A binder for this site on RPABC1, a subunit shared by RNA polymerases I, II and III, faces a mixed chemical problem. Nonpolar side chains on the target's strands lie close to charged and polar groups on its helices and loops, so covering greasy surface also means accommodating groups that would otherwise face water. All structures and binding changes described here come from computation, and none has been observed in an experiment.

Target sequence: MDDEAETYKLWRIRKTVLQMCHDRGYLVSQDELDQSLEQFKGVFGDKPSEGKPARSQLIVMVAHNDDPTDTLIVQFPDNPKIGVDPIKGFFKKMQGDAKNARIPHSILVVQIGLTPAARELIGELQNKKFSFEVFLESELLINITEHHLVPKHVILTPEEKQELLNR

Starting nanobody: QVQLQESGGGLVQPGGSLRLSCAASGSISSNYMMGWYRQAPGKQRELVAAIAIGGILRYADSVKGRFTISRDNAKNTVYLQMNSLKPEDTAVYYCTAFDIEDLRYYWGQGTQVTVSS

Co-folded model of the target and the binder:
């Protein structure tokens, strides 16, 4: 509600996301890791109620230091609660096609949560060699001064194959 | 459809310099990242440098301090100034662009850089 509080929240969440990407071996610059609140406001704005930033502008796209085909995208959907249709759309874009490279790893940062149907769909997607993780914003808020982050996130592997060929 | 065209590669002695350019043509949204990857013979493609969202610069550790990425938005062109070149920098260098609205990743055809005495 309050633009100042929301701006601070978005800055902290994005900072946590960037640190997480870095810890997983993706190339993130030190400037991104150390971005101050004032620098964040300069890049993205401080009026989220007016779309500054729009949540779509907070996207992070990184490649792994050791394998440039290992790309990770982090998205901040506009919808507070995410249903099936947005998930299908994201998955379709991540799969690529004849002209566009596949993006094998994605993270969604959701505001309130997922519908039960969306949660079930994400479970199905894990069985197709696509890493699709979901974090609530509340899970990514961290006390920067202590930095005792043990994020609780779903690391989804495609190893348990339950193919639903009855679609 | 976005097309990327690299230029500026060539043969250079160790310690020399080259400047690569990559011009983007076609329709691309106003929000995109640009960067450079390279691939040496027999090796996997690796990230060299990128301009992240918000204009923040990323560099691989192996090139930090020697390479500088920059961008001319009026020309939709990204540059890679490569100084103090080493034989290990020999590779095909690929320009990339990522359109964050479409979630589409575009690659150039590559330009050869060879560093040898």
């Amino acid at each position: 509600m309050d633009d100042e509080a929301e701006t601070y929240k978005l800055w902290r969440i994005r900072k946590t996301v960037l640190q997480m990407c870095h810890d997983r071996g993706y190339l993130v610059s030190q400037d991104e890791l150390d971005q101050s609140l004032e620098q964040f406001k300069g890049v993205f704005g401080d009026k989220p109620s007016e779309g500054k930033p729009a949540r779509s502008q907070l996207i992070v796209m990184v490649a792994h230091n050791d394998d440039p085909t290992d790309t990770l995208i982090v998205q901040f959907p506009d919808n507070p609660k995410i249903g099936v249709d947005p998930i299908k759309g994201f998955f379709k874009k991540m799969q690529g096609d004849a002209k566009n490279a596949r993006i094998p790893h994605s993270i969604l940062v959701v505001q309130i949560g997922l519908t039960p149907a969306a949660r079930e769909l994400i479970g199905e997607l894990q069985n197709k060699k696509f890493s699709f993780e979901v974090f609530l914003e509340s899970e990514l808020l961290i006390n920067i001064t202590e930095h005792h982050l043990v994020p609780k996130h779903v690391i989804l592997t495609p190893e348990e194959k339950q193919e639903l060929l009855n679609r | 459809q976005v097309q990327l065209q690299e230029s500026g590669g060539g043969l250079v002695q160790p310690g020399g310099s080259l400047r690569l350019s990559c011009a983007a043509s076609g329709s691309i949204s106003s929000n995109y990242m640009m960067g450079w990857y390279r691939q040496a013979p027999g090796k996997q493609r690796e990230l060299v440098a990128a301009i992240a969202i918000g204009g923040i610069l990323r560099y691989a550790d192996s090139v930090k301090g020697r390479f500088t990425i920059s961008r001319d938005n009026a020309k939709n062109t990204v540059y890679l100034q490569m100084n103090s070149l080493k034989p290990e920098d020999t590779a095909v260098y690929y320009c990339t662009a990522f359109d964050i609205e479409d979630l589409r990743y575009y690659w150039g055809q590559g330009t050869q850089v060879t560093v040898s005495s």

Residues are numbered sequentially along each chain, without an antibody numbering scheme. Each candidate is made from, and compared with, the best design so far, called the reference.

## Candidate 1: R58W

R58W is predicted to bind worse. In the reference, Arg58 of the binder's CDR2 forms a salt bridge with target Glu32 and a hydrogen bond to the backbone of target Met61. Tryptophan is bulky and uncharged, so it cannot supply the salt bridge. The candidate has no reliable pose from which to read new contacts, and is dropped.

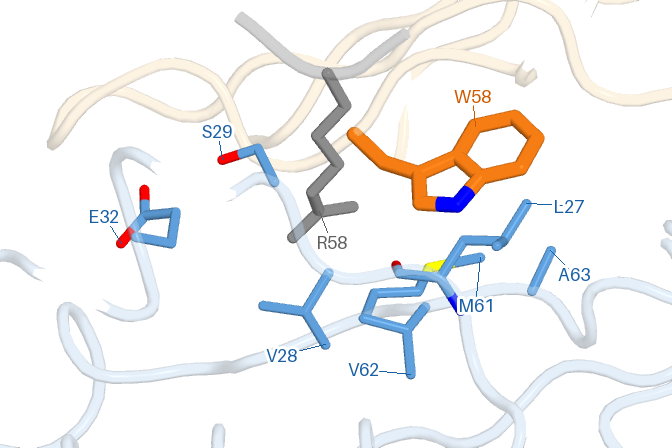
R58W near target Glu32 and Met61, with the old side chain in gray, the new one in orange and target residues in blue. In every panel, a dashed line is a polar contact in that particular model; the text goes by what most predictions agree on, which may be fewer bonds.

## Candidate 2: I56K and F98I

Together, I56K and F98I are expected to hurt. Binder Ile56 rests against target Glu32, while Phe98 in CDR3 covers target Met61, Ile73 and Ile103. A smaller side chain at 98 may cover that patch less well, but the pose is uncertain and neither mutation is tested alone. The reference stands.

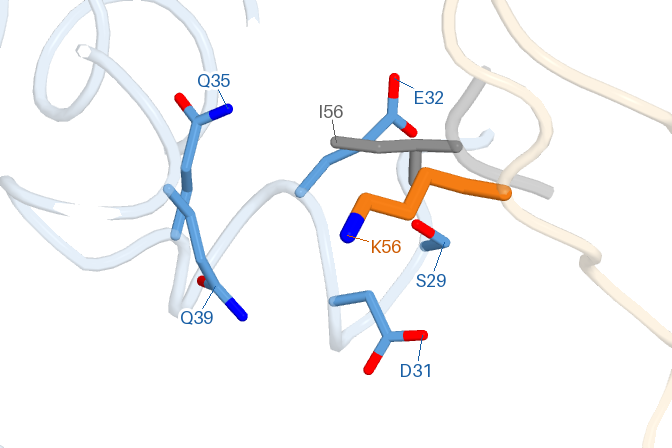
I56K beside target Asp31, Glu32 and Gln35.

## Candidate 3: I100Y

With I100Y, the nanobody is predicted to bind much better. This CDR3 position lies against target Ile59 both before and after the mutation. The flat aromatic ring may fit that nonpolar side chain better, although the unchanged partner does little to explain so large a gain. This candidate becomes the reference.

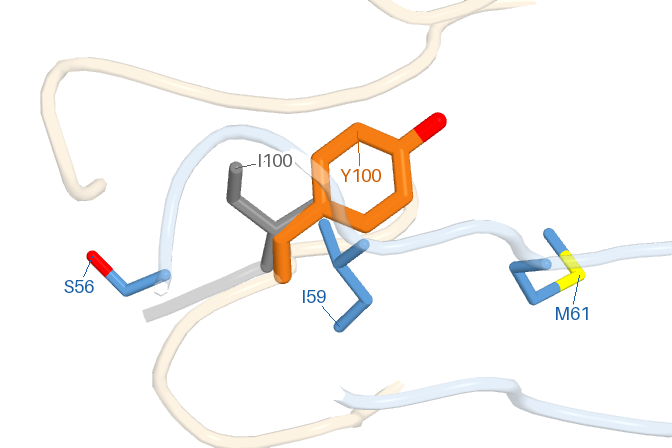
I100Y with target Ser56, Ile59 and Met61.

## Candidate 4: I53T

I53T is expected to hurt badly. Ile53 in CDR2 leans on target Gln57 in the current reference, and on target Phe44 in the starting design. Threonine is shorter and more polar, so it probably offers too little nonpolar surface, though the model cannot place this candidate with confidence. Ile53 stays.

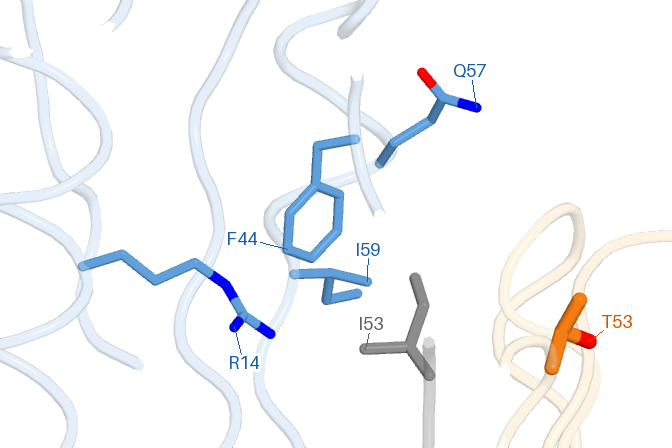
I53T laid onto the earlier design's pose, near target Phe44 and Gln57.

## Candidate 5: D99N

The D99N candidate is predicted to bind better. Neither aspartate nor asparagine at this CDR3 position holds a stable contact with the target, and binder Ile53 loses its contact with target Gln57. The interface therefore does not explain the gain; removing a negative charge might act indirectly on the loop. Asn99 is carried forward.

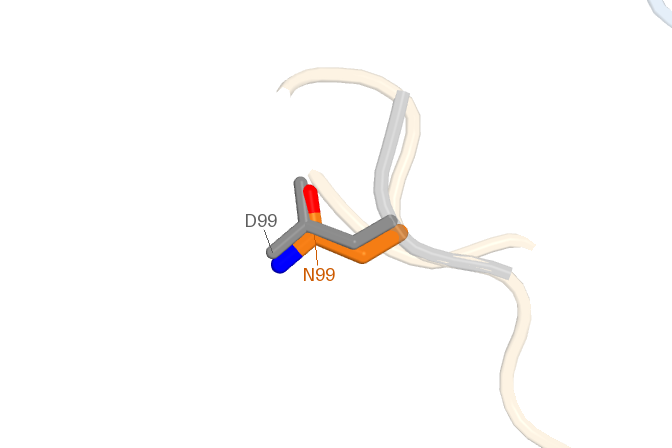
D99N, with no target residue close enough to be drawn.

## Candidate 6: L103F and Y105R

Combining L103F and Y105R is expected to help. In the reference, binder Leu103 touches only target Lys93. Phenylalanine reaches target Ile59, Ile73, Gln75, Lys93, Met94 and Ile103, a largely nonpolar pocket that suits an aromatic ring.

Binder Arg105 gives up the tyrosine's contact with target Met61 but keeps its backbone hydrogen bond to target Asn100. Binder Arg104 also loses a hydrogen bond to the backbone of target Lys93. Filling the pocket is a plausible source of the gain, but the two mutations cannot be separated here. Both enter the reference.

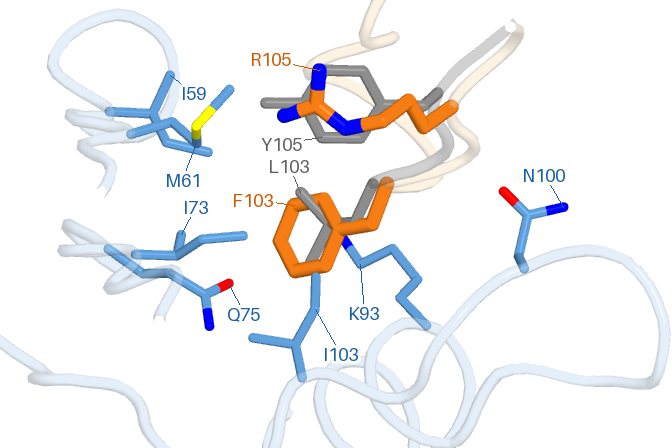
L103F and Y105R among target Ile59, Met61, Ile73, Lys93, Asn100 and Ile103.

## Candidate 7: I53L

I53L leaves predicted binding about the same. Binder Ile53 now sits against target Phe44, and leucine does likewise. With equal size and similar greasiness, the two appear interchangeable here. The reference keeps isoleucine.

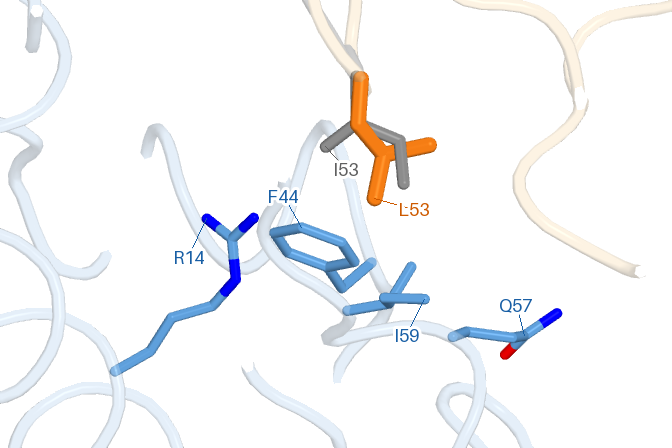
I53L next to target Phe44, Gln57 and Ile59.

## Candidate 8: R58L

R58L is predicted to bind much worse. Leucine still touches target Glu32, but both the salt bridge and the hydrogen bond to the target's Met61 backbone disappear. A hydrocarbon beside a carboxylate is likely a poor substitute, even though binder Ile53 regains target Gln57. The mutation is discarded.

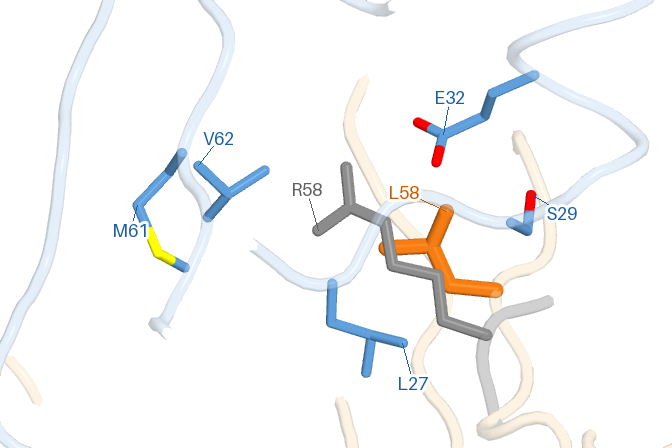
R58L near target Ser29, Glu32 and Met61.

## Candidate 9: G54P

G54P is expected to hurt. Glycine and proline at this CDR2 position both just graze target Val43, and binder Leu57 gains a backbone hydrogen bond to target Ser29. These contacts do not account for the loss, which may come from proline restricting the loop's backbone. Gly54 remains.

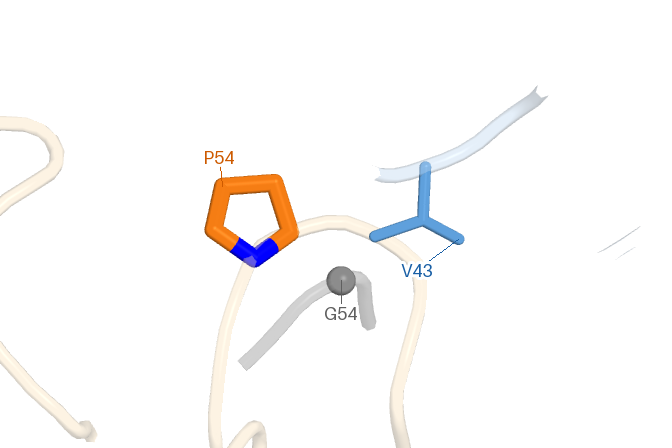
G54P beside target Val43.

## Candidate 10: G54M and R58S

The pair G54M and R58S is predicted to bind worse. Methionine reaches target Val43, Phe44 and Gln57, whereas serine only brushes target Ser29 and Glu32, losing both of arginine's polar links.

Elsewhere, binder Ile56 gains target Val43 and Phe44, and binder Lys64 forms a salt bridge with target Asp31. Binder Ile53 leaves target Phe44, and binder Phe103 leaves target Ile59. The new contacts apparently fail to repay the losses, and neither mutation is kept.

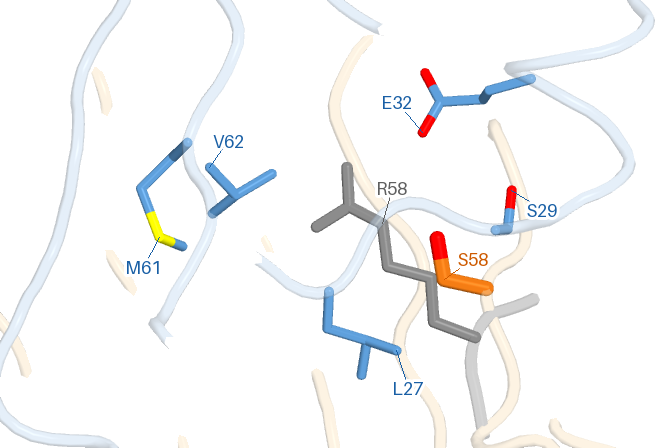
R58S near target Ser29, Glu32 and Met61.

## Candidate 11: A52Y

For A52Y, the prediction is much worse binding. The small CDR2 alanine hardly contacts target Glu32. Tyrosine extends to target Met61, while binder Ile53 shifts from target Phe44 to Gln57. The ring may crowd the loop out of its preferred position, so Ala52 is retained.

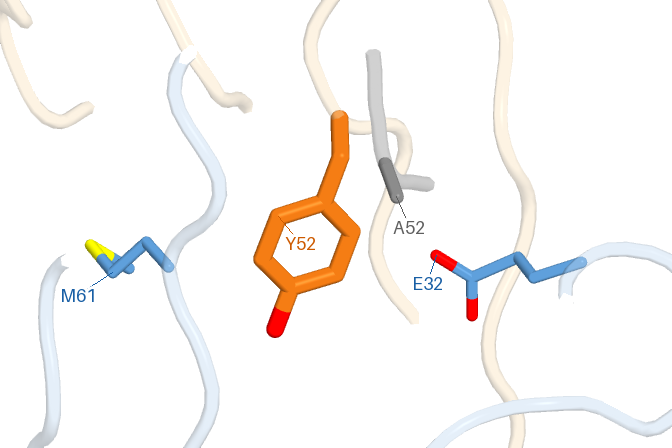
A52Y with target Glu32 and Met61.

## Candidate 12: F103D

F103D is expected to hurt severely. It replaces the ring that contacts target Ile59, Ile73, Met94 and their neighbors with a short carboxylate, and no dependable pose emerges. Burying that charge would probably be costly, even with target Lys93 nearby. The result supports a nonpolar side chain here, and Phe103 stays.

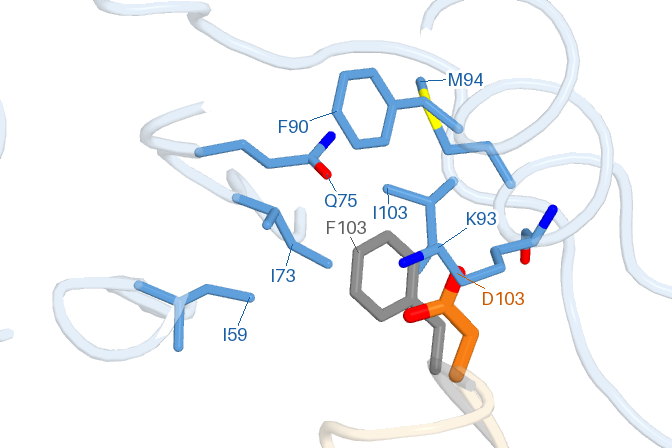
F103D laid onto the earlier design's pose, among target Ile59, Ile73, Lys93, Met94 and Ile103.

## Candidate 13: G54H and R58Q

With G54H and R58Q, the design is predicted to bind much worse. Histidine meets target Val43, Phe44 and Gln57, while binder Ile53 loses target Phe44. Glutamine hydrogen-bonds to target Glu32, but lacks arginine's charge and its link to the target's Met61 backbone. Either mutation could contribute, and both are set aside.

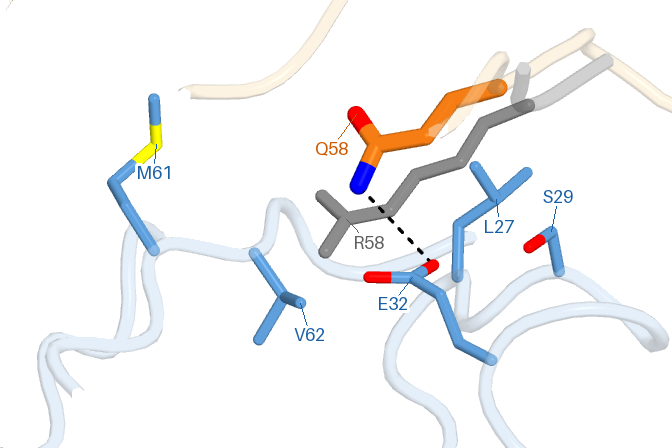
R58Q near target Ser29, Glu32 and Met61.

## Candidate 14: R58N

R58N is expected to hurt considerably. Asparagine hydrogen-bonds to target Ser29 and Glu32, binder Ile53 gains target Gln57, and binder Ile56 gains target Val43 and Phe44. Yet the salt bridge and the bond to the target's Met61 backbone are gone. This suggests that short, neutral donors cannot replace arginine's charge and reach, and the reference is unchanged.

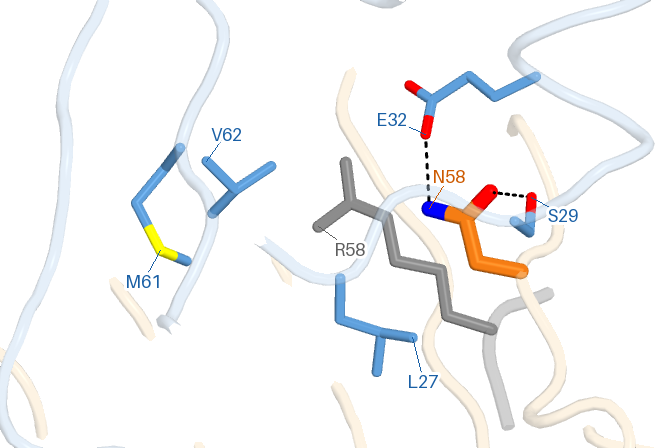
R58N beside target Leu27, Ser29, Glu32 and Met61.

## Candidate 15: F98Y and Y100R

The candidate carrying F98Y and Y100R is predicted to bind much worse. Binder Tyr98 keeps target Met61 but trades target Ile73 and Ile103 for Thr71. Binder Arg100 only skims target Gln57, Ile59 and Met61, where tyrosine lay firmly against Ile59. Both mutations bring more polarity to a nonpolar surface, a likely cost that cannot be divided between them. Neither is adopted.

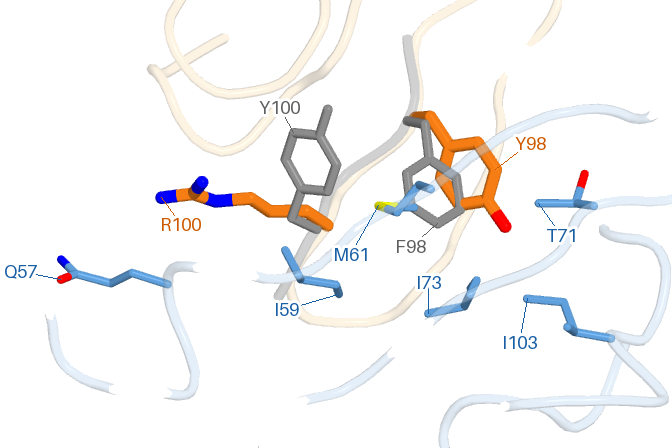
F98Y and Y100R with target Ile59, Met61, Thr71, Ile73 and Ile103.

## Candidate 16: I53P

I53P is expected to hurt greatly. Proline loses the contact with target Phe44 and finds no lasting replacement, although binder Tyr100 picks up target Met61. Like threonine, proline probably lacks the nonpolar reach shared by isoleucine and leucine, and it may also distort CDR2. The candidate is dropped.

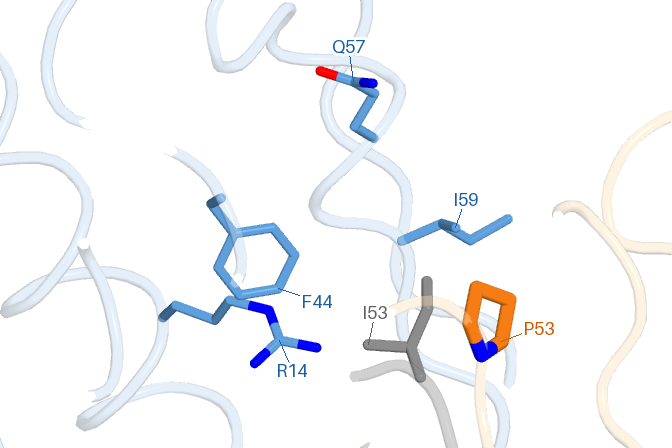
I53P near target Phe44, Gln57 and Ile59.

## Candidate 17: R58H and R104N

R58H with R104N is predicted to bind much worse. Histidine touches and hydrogen-bonds to target Glu32, without the salt bridge or the bond to the target's Met61 backbone. Binder Asn104 keeps contact with target Asn100 and adds a hydrogen bond to it, but loses arginine's salt bridge to target Asp97.

Binder Ile53 moves from target Phe44 to Gln57, and binder Ile56 gains target Val43 and Phe44. Losing both charge pairs plausibly explains the decline, though their shares are unknown. Both arginines stay.

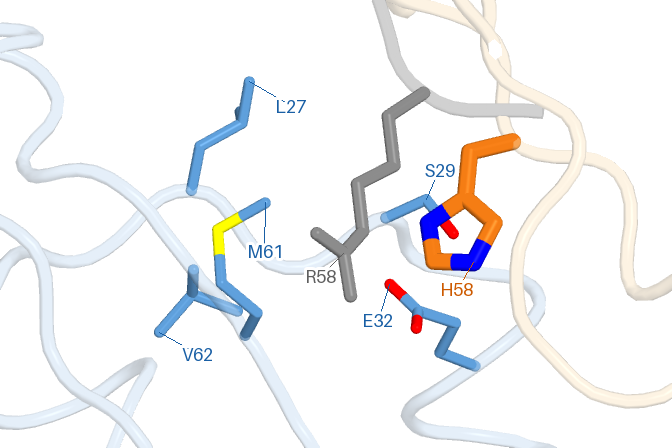
R58H near target Ser29, Glu32 and Met61.

## What the target wants

The best design is candidate 6, which carries D99N, I100Y, L103F and Y105R. It has a confidently modelled interface and is predicted to bind much better than the starting nanobody.

Final nanobody: QVQLQESGGGLVQPGGSLRLSCAASGSISSNYMMGWYRQAPGKQRELVAAIAIGGILRYADSVKGRFTISRDNAKNTVYLQMNSLKPEDTAVYYCTAFNYEDFRRYWGQGTQVTVSS

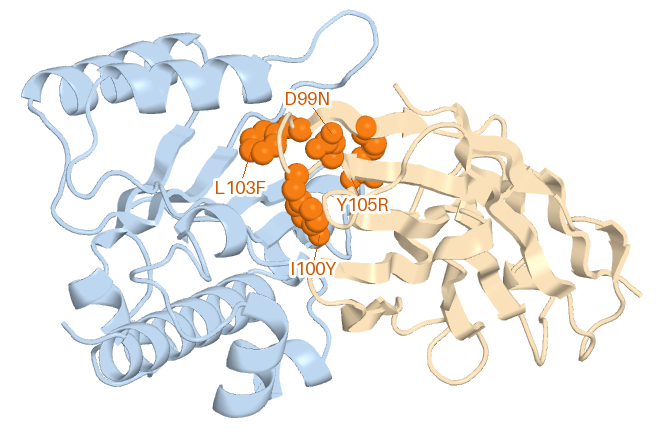
The final complex, with the target in pale blue, the binder in pale orange and side chains that differ from the start as orange spheres.

The predictions favor aromatic CDR3 side chains over the target's nonpolar surface: binder Phe98 on target Met61, Ile73 and Ile103, binder Tyr100 on target Ile59, and binder Phe103 in the pocket reaching target Met94. In CDR2, they favor isoleucine or leucine at 53 against target Phe44, and above all Arg58, which links target Glu32 with the Met61 backbone. Every candidate that replaces Arg58 is predicted to bind worse.

Binder Arg104 pairs with target Asp97, though neither it nor Arg105 is tested alone. Asparagine is favored over aspartate at binder position 99, for reasons the contacts leave open.

The predictions argue against a carboxylate at binder position 103, threonine or proline at 53, proline at 54, a bulky ring at 52, and making 98 and 100 more polar together. Extra contacts around CDR2 are not expected to compensate for losing Arg58.